# Reading a minibinder's interface with Autophagy-related protein 8B

A loop tyrosine, set between a helix and a strand, is the landmark of this site on the plant protein Autophagy-related protein 8B. The binder is a helical chain of 70 residues.

Target: MAKSSFKLDHTLERRQAEANRIREKYSDRIPVIVEKAERSDIPDIDKKKYLVPADLTVGQFVYVVRKRIKLSPEKAIFIFVKNTLPPTAALMSAIYEENKDEDGFLYMTYSGENTFGLL

Starting binder: SDEDFAKMAKSVILVNDFLWTVIFGSPESRRKAAEEIKRILKDNPDLDPDAREILEEILAELEKLLKEAQ

Co-folded model of the target and the binder:
Amino acid sequence: MAKSSFKLDHTLERRQAEANRIREKYSDRIPVIVEKAERSDIPDIDKKKYLVPADLTVGQFVYVVRKRIKLSPEKAIFIFVKNTLPPTAALMSAIYEENKDEDGFLYMTYSGENTFGLL
Amino acid sequence: SDEDFAKMAKSVILVNDFLWTVIFGSPESRRKAAEEIKRILKDNPDLDPDAREILEEILAELEKLLKEAQ
């Protein structure tokens, strides 16, 4: 997704300071920003900022997001990093190191559809 | 296992806002978080042991920070 609401609402300096404080206090946790894809009818998330264990898998984090948005079990959810579906078995720490933003956060977008036809 | 998968994910959900409050909370927000954790621990005697341990660690950190603010 081209633009993040979190990035639009906060300066780079403020975002960097926040991520630095998180990593200093909880070095074994990954700071993640989760946002809904613009055109998806999937429920909004009430909390976009997460501190996840470094050894949490992507699949476990998808479950966290499902529960947070109270998504019905029969409904699909897809979570993207830089417009690509990350492997569900990958560790969040590995995704973070490869994909972290310059501000120190990992950005993820969720949708009810696979927007890029990767399936 | 599926049970371990769900327990880890539920732990993330349960503790997330408390972790943010440890780092960025005002003394007021930290005090409220500490009281809420105490209530959760009291009201849920069958809480998953791993989740209980994490909440107890967060509570201890909150109480330390509140003592330092006095």

Every structure and outcome here is a prediction, with no measured affinity behind it.

That tyrosine is the target's Tyr26. The binder's first helix runs past it, with Trp20 against target Ile22 and Leu51, and Asn16 hydrogen-bonded to the backbone of target Lys49 and Leu51. Each mutant is compared with its parent, the best design so far, and all changes are in the binder.

## V12F, L19T and E61D

Are V12F, L19T and E61D predicted to strengthen or weaken the complex?

Result: They weaken it greatly, and no reliable pose emerges. In the parent, Val12 meets target Pro53, Leu56 and Val64, Leu19 meets Tyr26, Arg29 and Leu51, and Glu61 pairs with Lys25. Crowding at 12, lost nonpolar surface at 19 or shorter reach at 61 could each contribute.

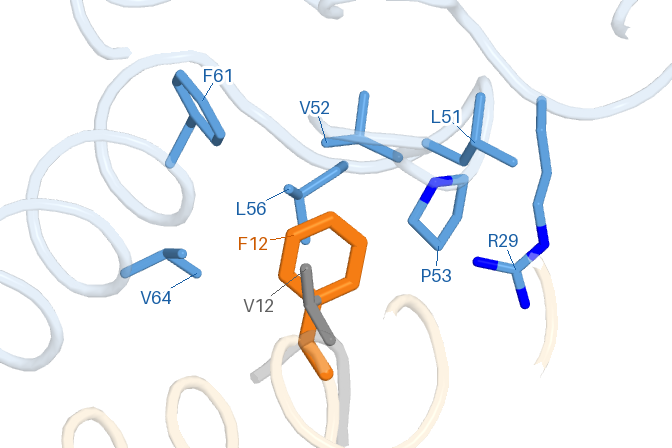
V12F, laid onto the parent's pose near target Pro53, Leu56 and Val64, with the old side chain gray, the new one orange and target residues blue. The close-ups each come from a single predicted structure, whose polar contacts are dashed; the discussion ignores those that don't recur across predictions.

## D4E and L19R

Do D4E and L19R tend to improve or spoil modelled binding?

Result: They spoil it badly. Binder Asp4 has no lasting target contact, whereas L19R brings a positive charge to a position beside target Arg29. Repulsion is possible, but the mutant's placement is too uncertain to show it.

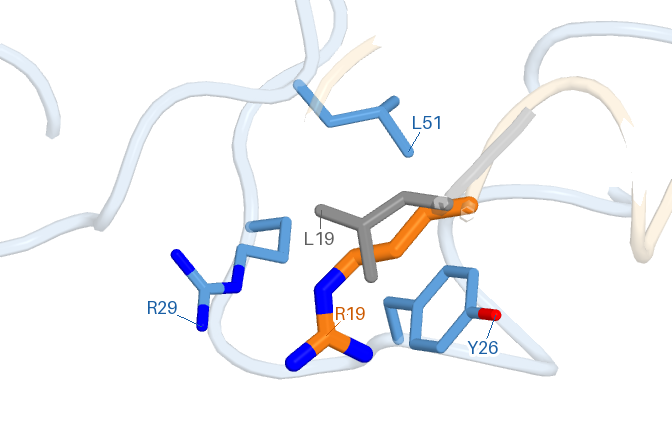
L19R beside target Tyr26, Arg29 and Leu51.

## V12I and L19R

What is the predicted consequence of V12I and L19R for target engagement?

Result: Probably much weaker engagement, again without a dependable pose. Isoleucine adds a carbon where Val12 meets target Leu56 and Val64. Sharing L19R with the previous mutant makes that change a suspect on this parent, though it is not tested alone.

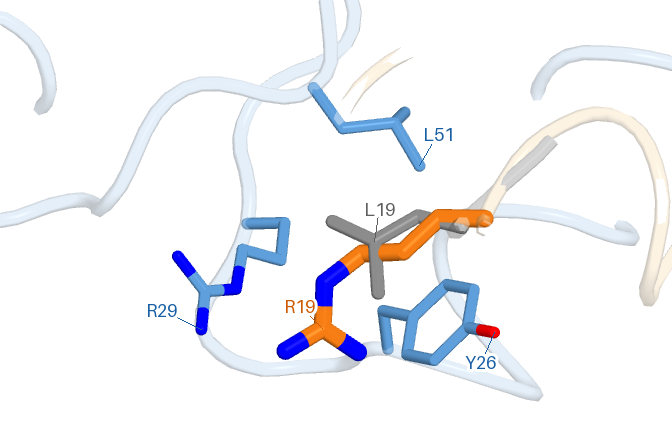
L19R with target Tyr26, Arg29 and Leu51.

## A6E, D17K and F24R

Predicted gain, loss or no change from A6E, D17K and F24R?

Result: A large loss, with no trustworthy pose. Binder Ala6 only grazes target Tyr63, but Asp17 forms a salt bridge with Lys47, and Phe24 rests against Glu18, Arg21 and Ile22. New positive charges near Lys47 and Arg21 are plausible causes.

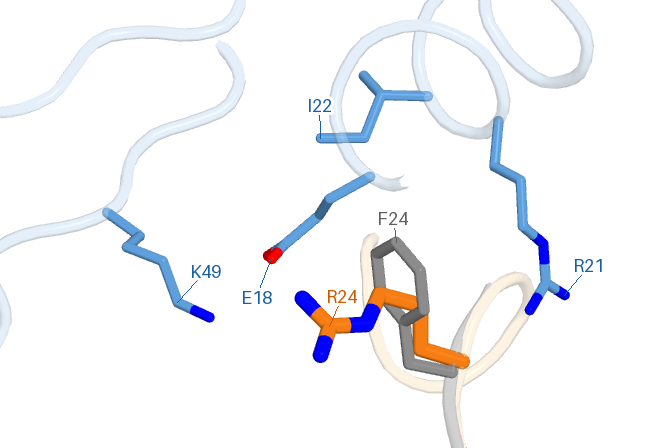
F24R, laid onto the parent's pose near target Glu18, Arg21, Ile22 and Lys49.

## V22A and F24H

Do V22A and F24H strengthen or weaken the modelled complex?

Result: They weaken it sharply. Binder His24 hydrogen-bonds to target Glu18 but gives up phenylalanine's contacts with Arg21 and Ile22, while Ala22 only brushes Tyr26. Binder Asp17 also loses its salt bridge, and Ile23 its hold on Arg21. The new hydrogen bond apparently cannot repay these losses.

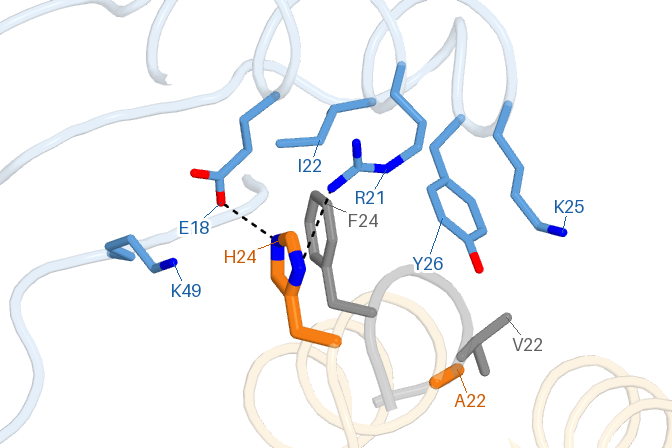
F24H and V22A near target Glu18, Arg21, Ile22 and Tyr26.

## A6E and I54Q

Are A6E and I54Q expected to improve or spoil binding?

Result: They improve it, and this mutant becomes the parent. Binder Glu6 turns a glancing touch on target Tyr63 into a hydrogen bond. On the third helix, Gln54 hydrogen-bonds to target Arg29, where isoleucine made no lasting contact. Either or both may account for the gain.

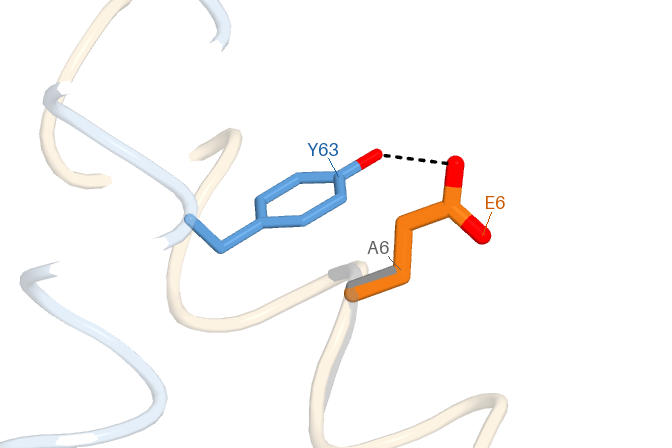
A6E beside target Tyr63.

## K42R

What does K42R do to predicted engagement?

Result: Probably nothing, and the parent stays. Position 42 lies on the binder's second helix, where neither lysine nor arginine keeps contact with the target, and the charge is unchanged.

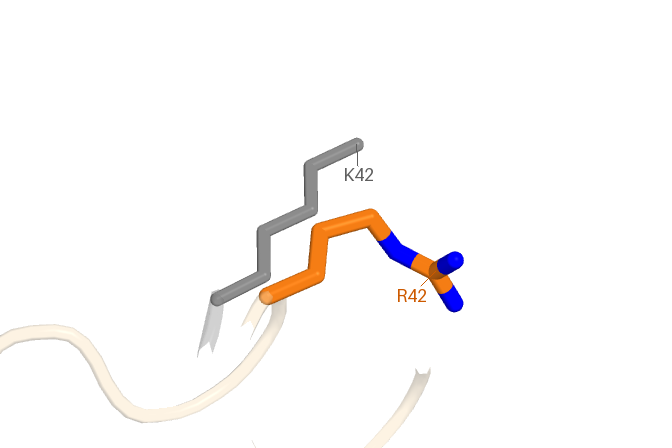
K42R, with no target residue close enough to draw.

## L19V

Gain, loss or no change in modelled binding from L19V?

Result: A large loss. Valine still touches target Tyr26, Arg29 and Leu51, so the contacts alone do not explain it. Being shorter and branched near the backbone, it may fill the space less well and suit the helix less.

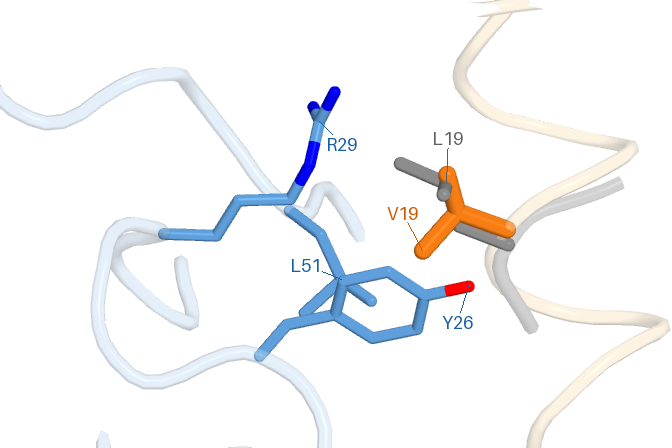
L19V against target Tyr26, Arg29 and Leu51.

## F5L

Is F5L predicted to strengthen or weaken the complex?

Result: It strengthens it and is carried forward. Leucine keeps the ring's contacts with target Gln60 and Tyr63, and binder Leu19 gains a backbone hydrogen bond to Tyr26. The smaller side chain may let the whole helix settle more comfortably.

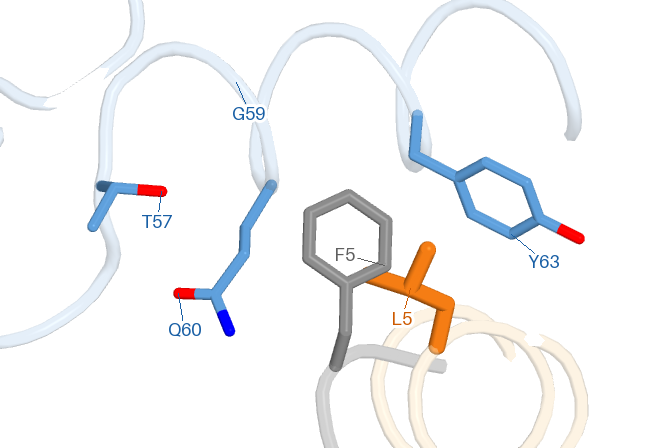
F5L beside target Gln60 and Tyr63.

## V12I

Does V12I tend to improve or spoil predicted binding?

Result: It seems to do neither, so valine stays. Isoleucine keeps target Pro53 and Val64 and also reaches Leu56. An added contact need not make a better design.

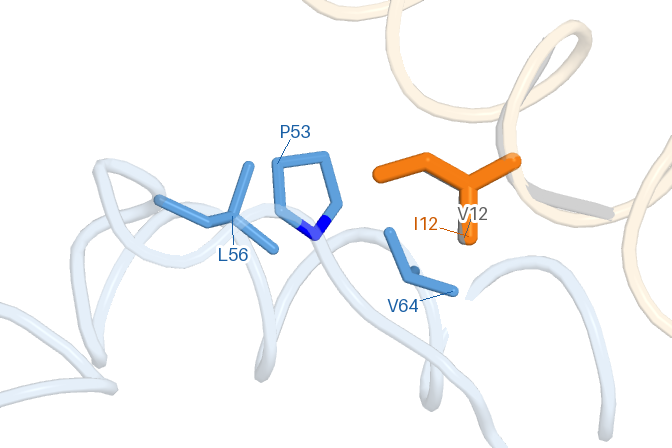
V12I among target Pro53, Leu56 and Val64.

## E6D

What consequence is expected from E6D for engagement?

Result: Probably no change, and glutamate stays. The shorter aspartate loses the hydrogen bond to target Tyr63 but keeps the salt bridge that Glu6 now makes with Lys67, which binder Ala9 also comes to touch. Charge may matter more here than length.

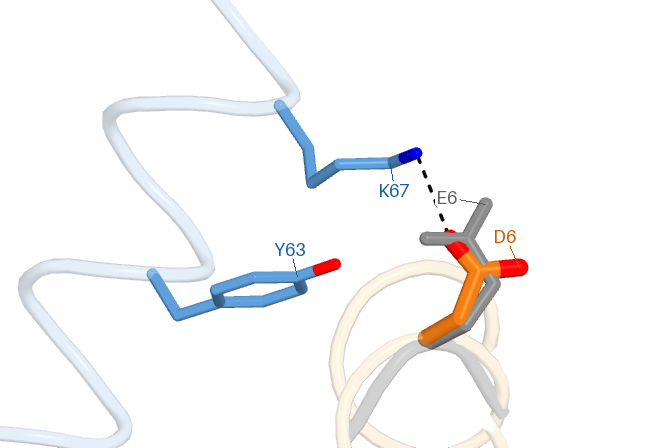
E6D near target Tyr63 and Lys67.

## E6Q, V12T and L19F

Computed gain, loss or no change from E6Q, V12T and L19F?

Result: A large loss. Neutral Gln6 touches target Tyr63 but forfeits the hydrogen bond and the Lys67 salt bridge. The more polar Thr12 keeps Val64 and loses Pro53. Phe19 retains leucine's neighbours but not the backbone hydrogen bond to Tyr26. The blame cannot be divided.

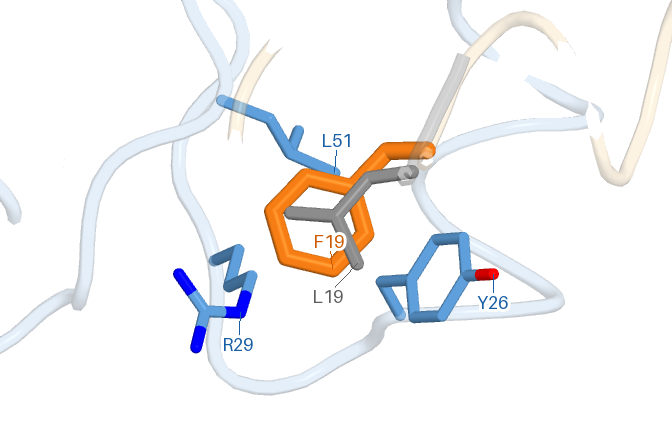
L19F against target Tyr26, Arg29 and Leu51.

## L19F, V22I and F24E

Do L19F, V22I and F24E strengthen or weaken the predicted complex?

Result: They weaken it greatly. Binder Glu24 pairs with target Lys49, but abandons phenylalanine's packing and sits near the like-charged Glu18, a likely cost. Phe19 again lacks the backbone bond to Tyr26, which Ile22 only skims. Binder Asp17 switches from Lys47 to Arg68 and Trp20 leaves Glu18, suggesting a shifted helix.

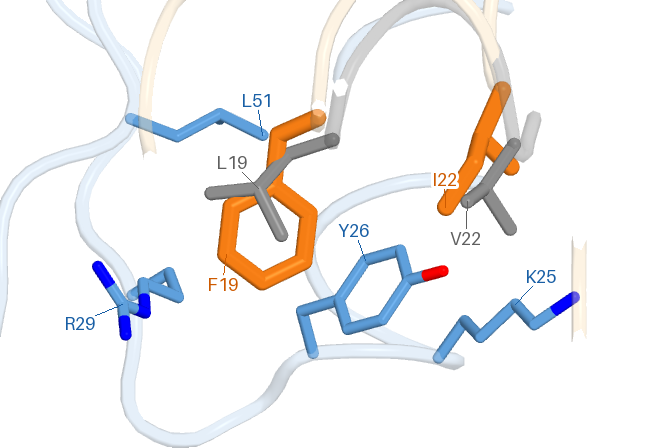
L19F and V22I near target Lys25, Tyr26, Arg29 and Leu51.

## S11R, L19R and I23V

Do S11R, L19R and I23V tend to improve or spoil computed binding?

Result: They improve it, giving a new parent. Position 11 has no steady target contact before or after. Binder Arg19 lies against target Tyr26, Arg29 and Leu51, presumably using its long hydrocarbon stem, despite Arg29's like charge. Val23 keeps isoleucine's neighbours, Arg21, Ile22, Lys25 and Tyr26. The backbone hydrogen bonds from 19 and 23 disappear, while binder Trp20 gains Tyr50.

The contacts do not clearly explain the gain. L19R accompanied large predicted losses earlier, so its effect seems to depend on the surrounding sequence.

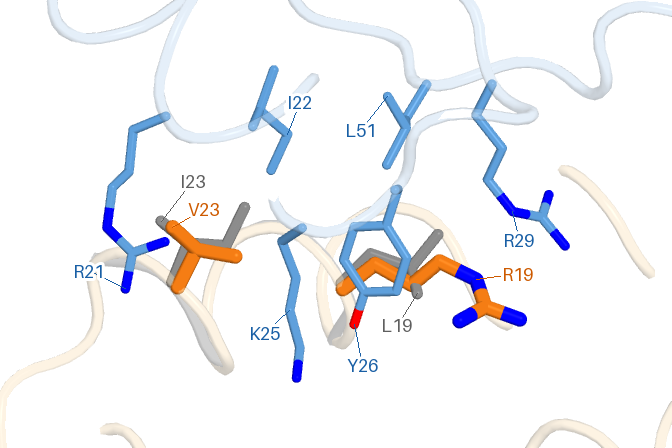
I23V and L19R among target Arg21, Ile22, Lys25, Tyr26, Arg29 and Leu51.

## M8I, A9L and V12I

What should M8I, A9L and V12I do to modelled engagement?

Result: Probably weaken it greatly. Binder Ile8 loses methionine's contacts with target Leu56, Gln60 and Val64. The bulkier Leu9 adds Gln60 to Tyr63 and Val64, while Ile12 trades Val64 for Pro53 and Leu56. Since V12I alone was neutral on an earlier parent, lost reach at 8 or crowding at 9 seems the likelier cause.

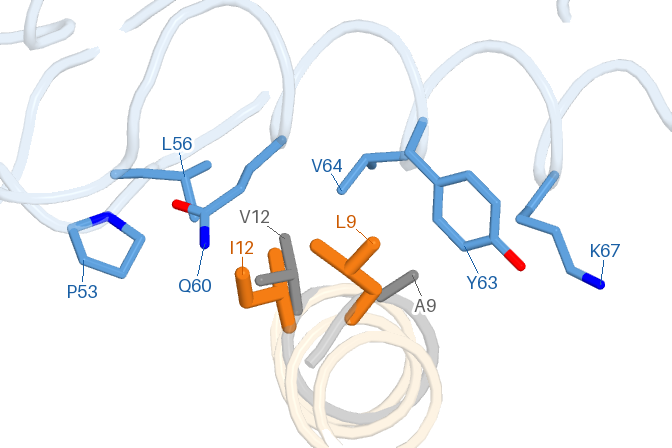
A9L and V12I near target Pro53, Leu56, Gln60, Tyr63 and Val64.

## E6D and V23D

Predicted gain, loss or no change from E6D and V23D?

Result: A large loss. Binder Asp6 keeps its bonds to target Tyr63 and Lys67. Asp23 gains salt bridges with Arg21 and Lys25 and a hydrogen bond to Tyr26, but loses valine's contact with Ile22. E6D was neutral earlier, which points to V23D: stripping water from a charge in this partly nonpolar spot may cost more than the new bonds return.

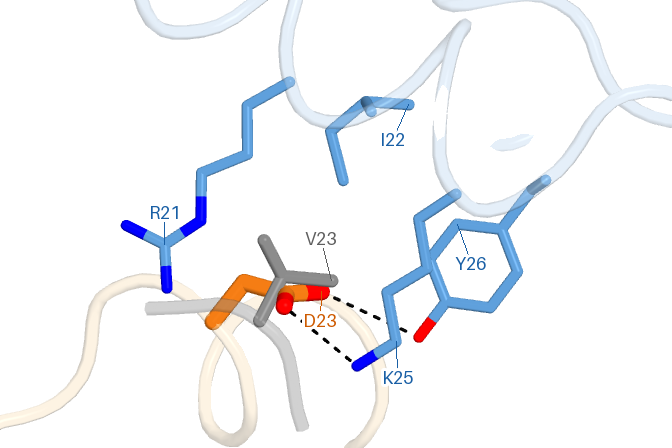
V23D among target Arg21, Ile22, Lys25 and Tyr26.

## What this target wants

The best design carries F5L, A6E, S11R, L19R, I23V and I54Q. It is predicted to bind far better than the start, with a confidently modelled interface.

Final binder: SDEDLEKMAKRVILVNDFRWTVVFGSPESRRKAAEEIKRILKDNPDLDPDAREQLEEILAELEKLLKEAQ

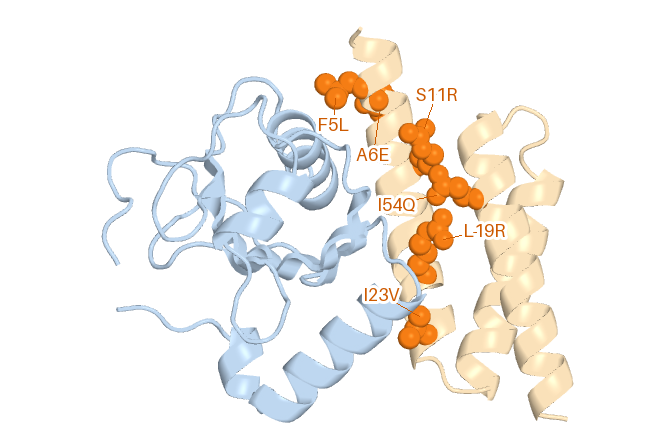
The final complex, with the target pale blue, the binder pale orange and side chains that differ from the start as orange spheres.

The predictions favor a first helix with a largely nonpolar face. Binder Leu5, Met8, Ala9, Val12 and Ile13 cover the area around target Gln60, Tyr63 and Val64, with leucine preferred to phenylalanine at 5 and isoleucine tolerated at 12. Asn16 and Trp20 hold the Lys49 to Leu51 strand, although neither is tested by a change. Near target Ile22, the models favor a branched nonpolar residue at 23 and phenylalanine at 24. Beside Tyr26, position 19 takes leucine or, in some sequences, arginine.

Around that face, the favored designs offer polar partners to the target's basic residues: an acid at 6 for Lys67, Asp17 for Lys47, Gln54 for Arg29 and Glu61 for Lys25. The predictions argue against valine at 19 and, less directly because other changes came with them, against threonine or phenylalanine at 19, aspartate at 23, polar or charged residues at 24, and isoleucine at 8 together with leucine at 9.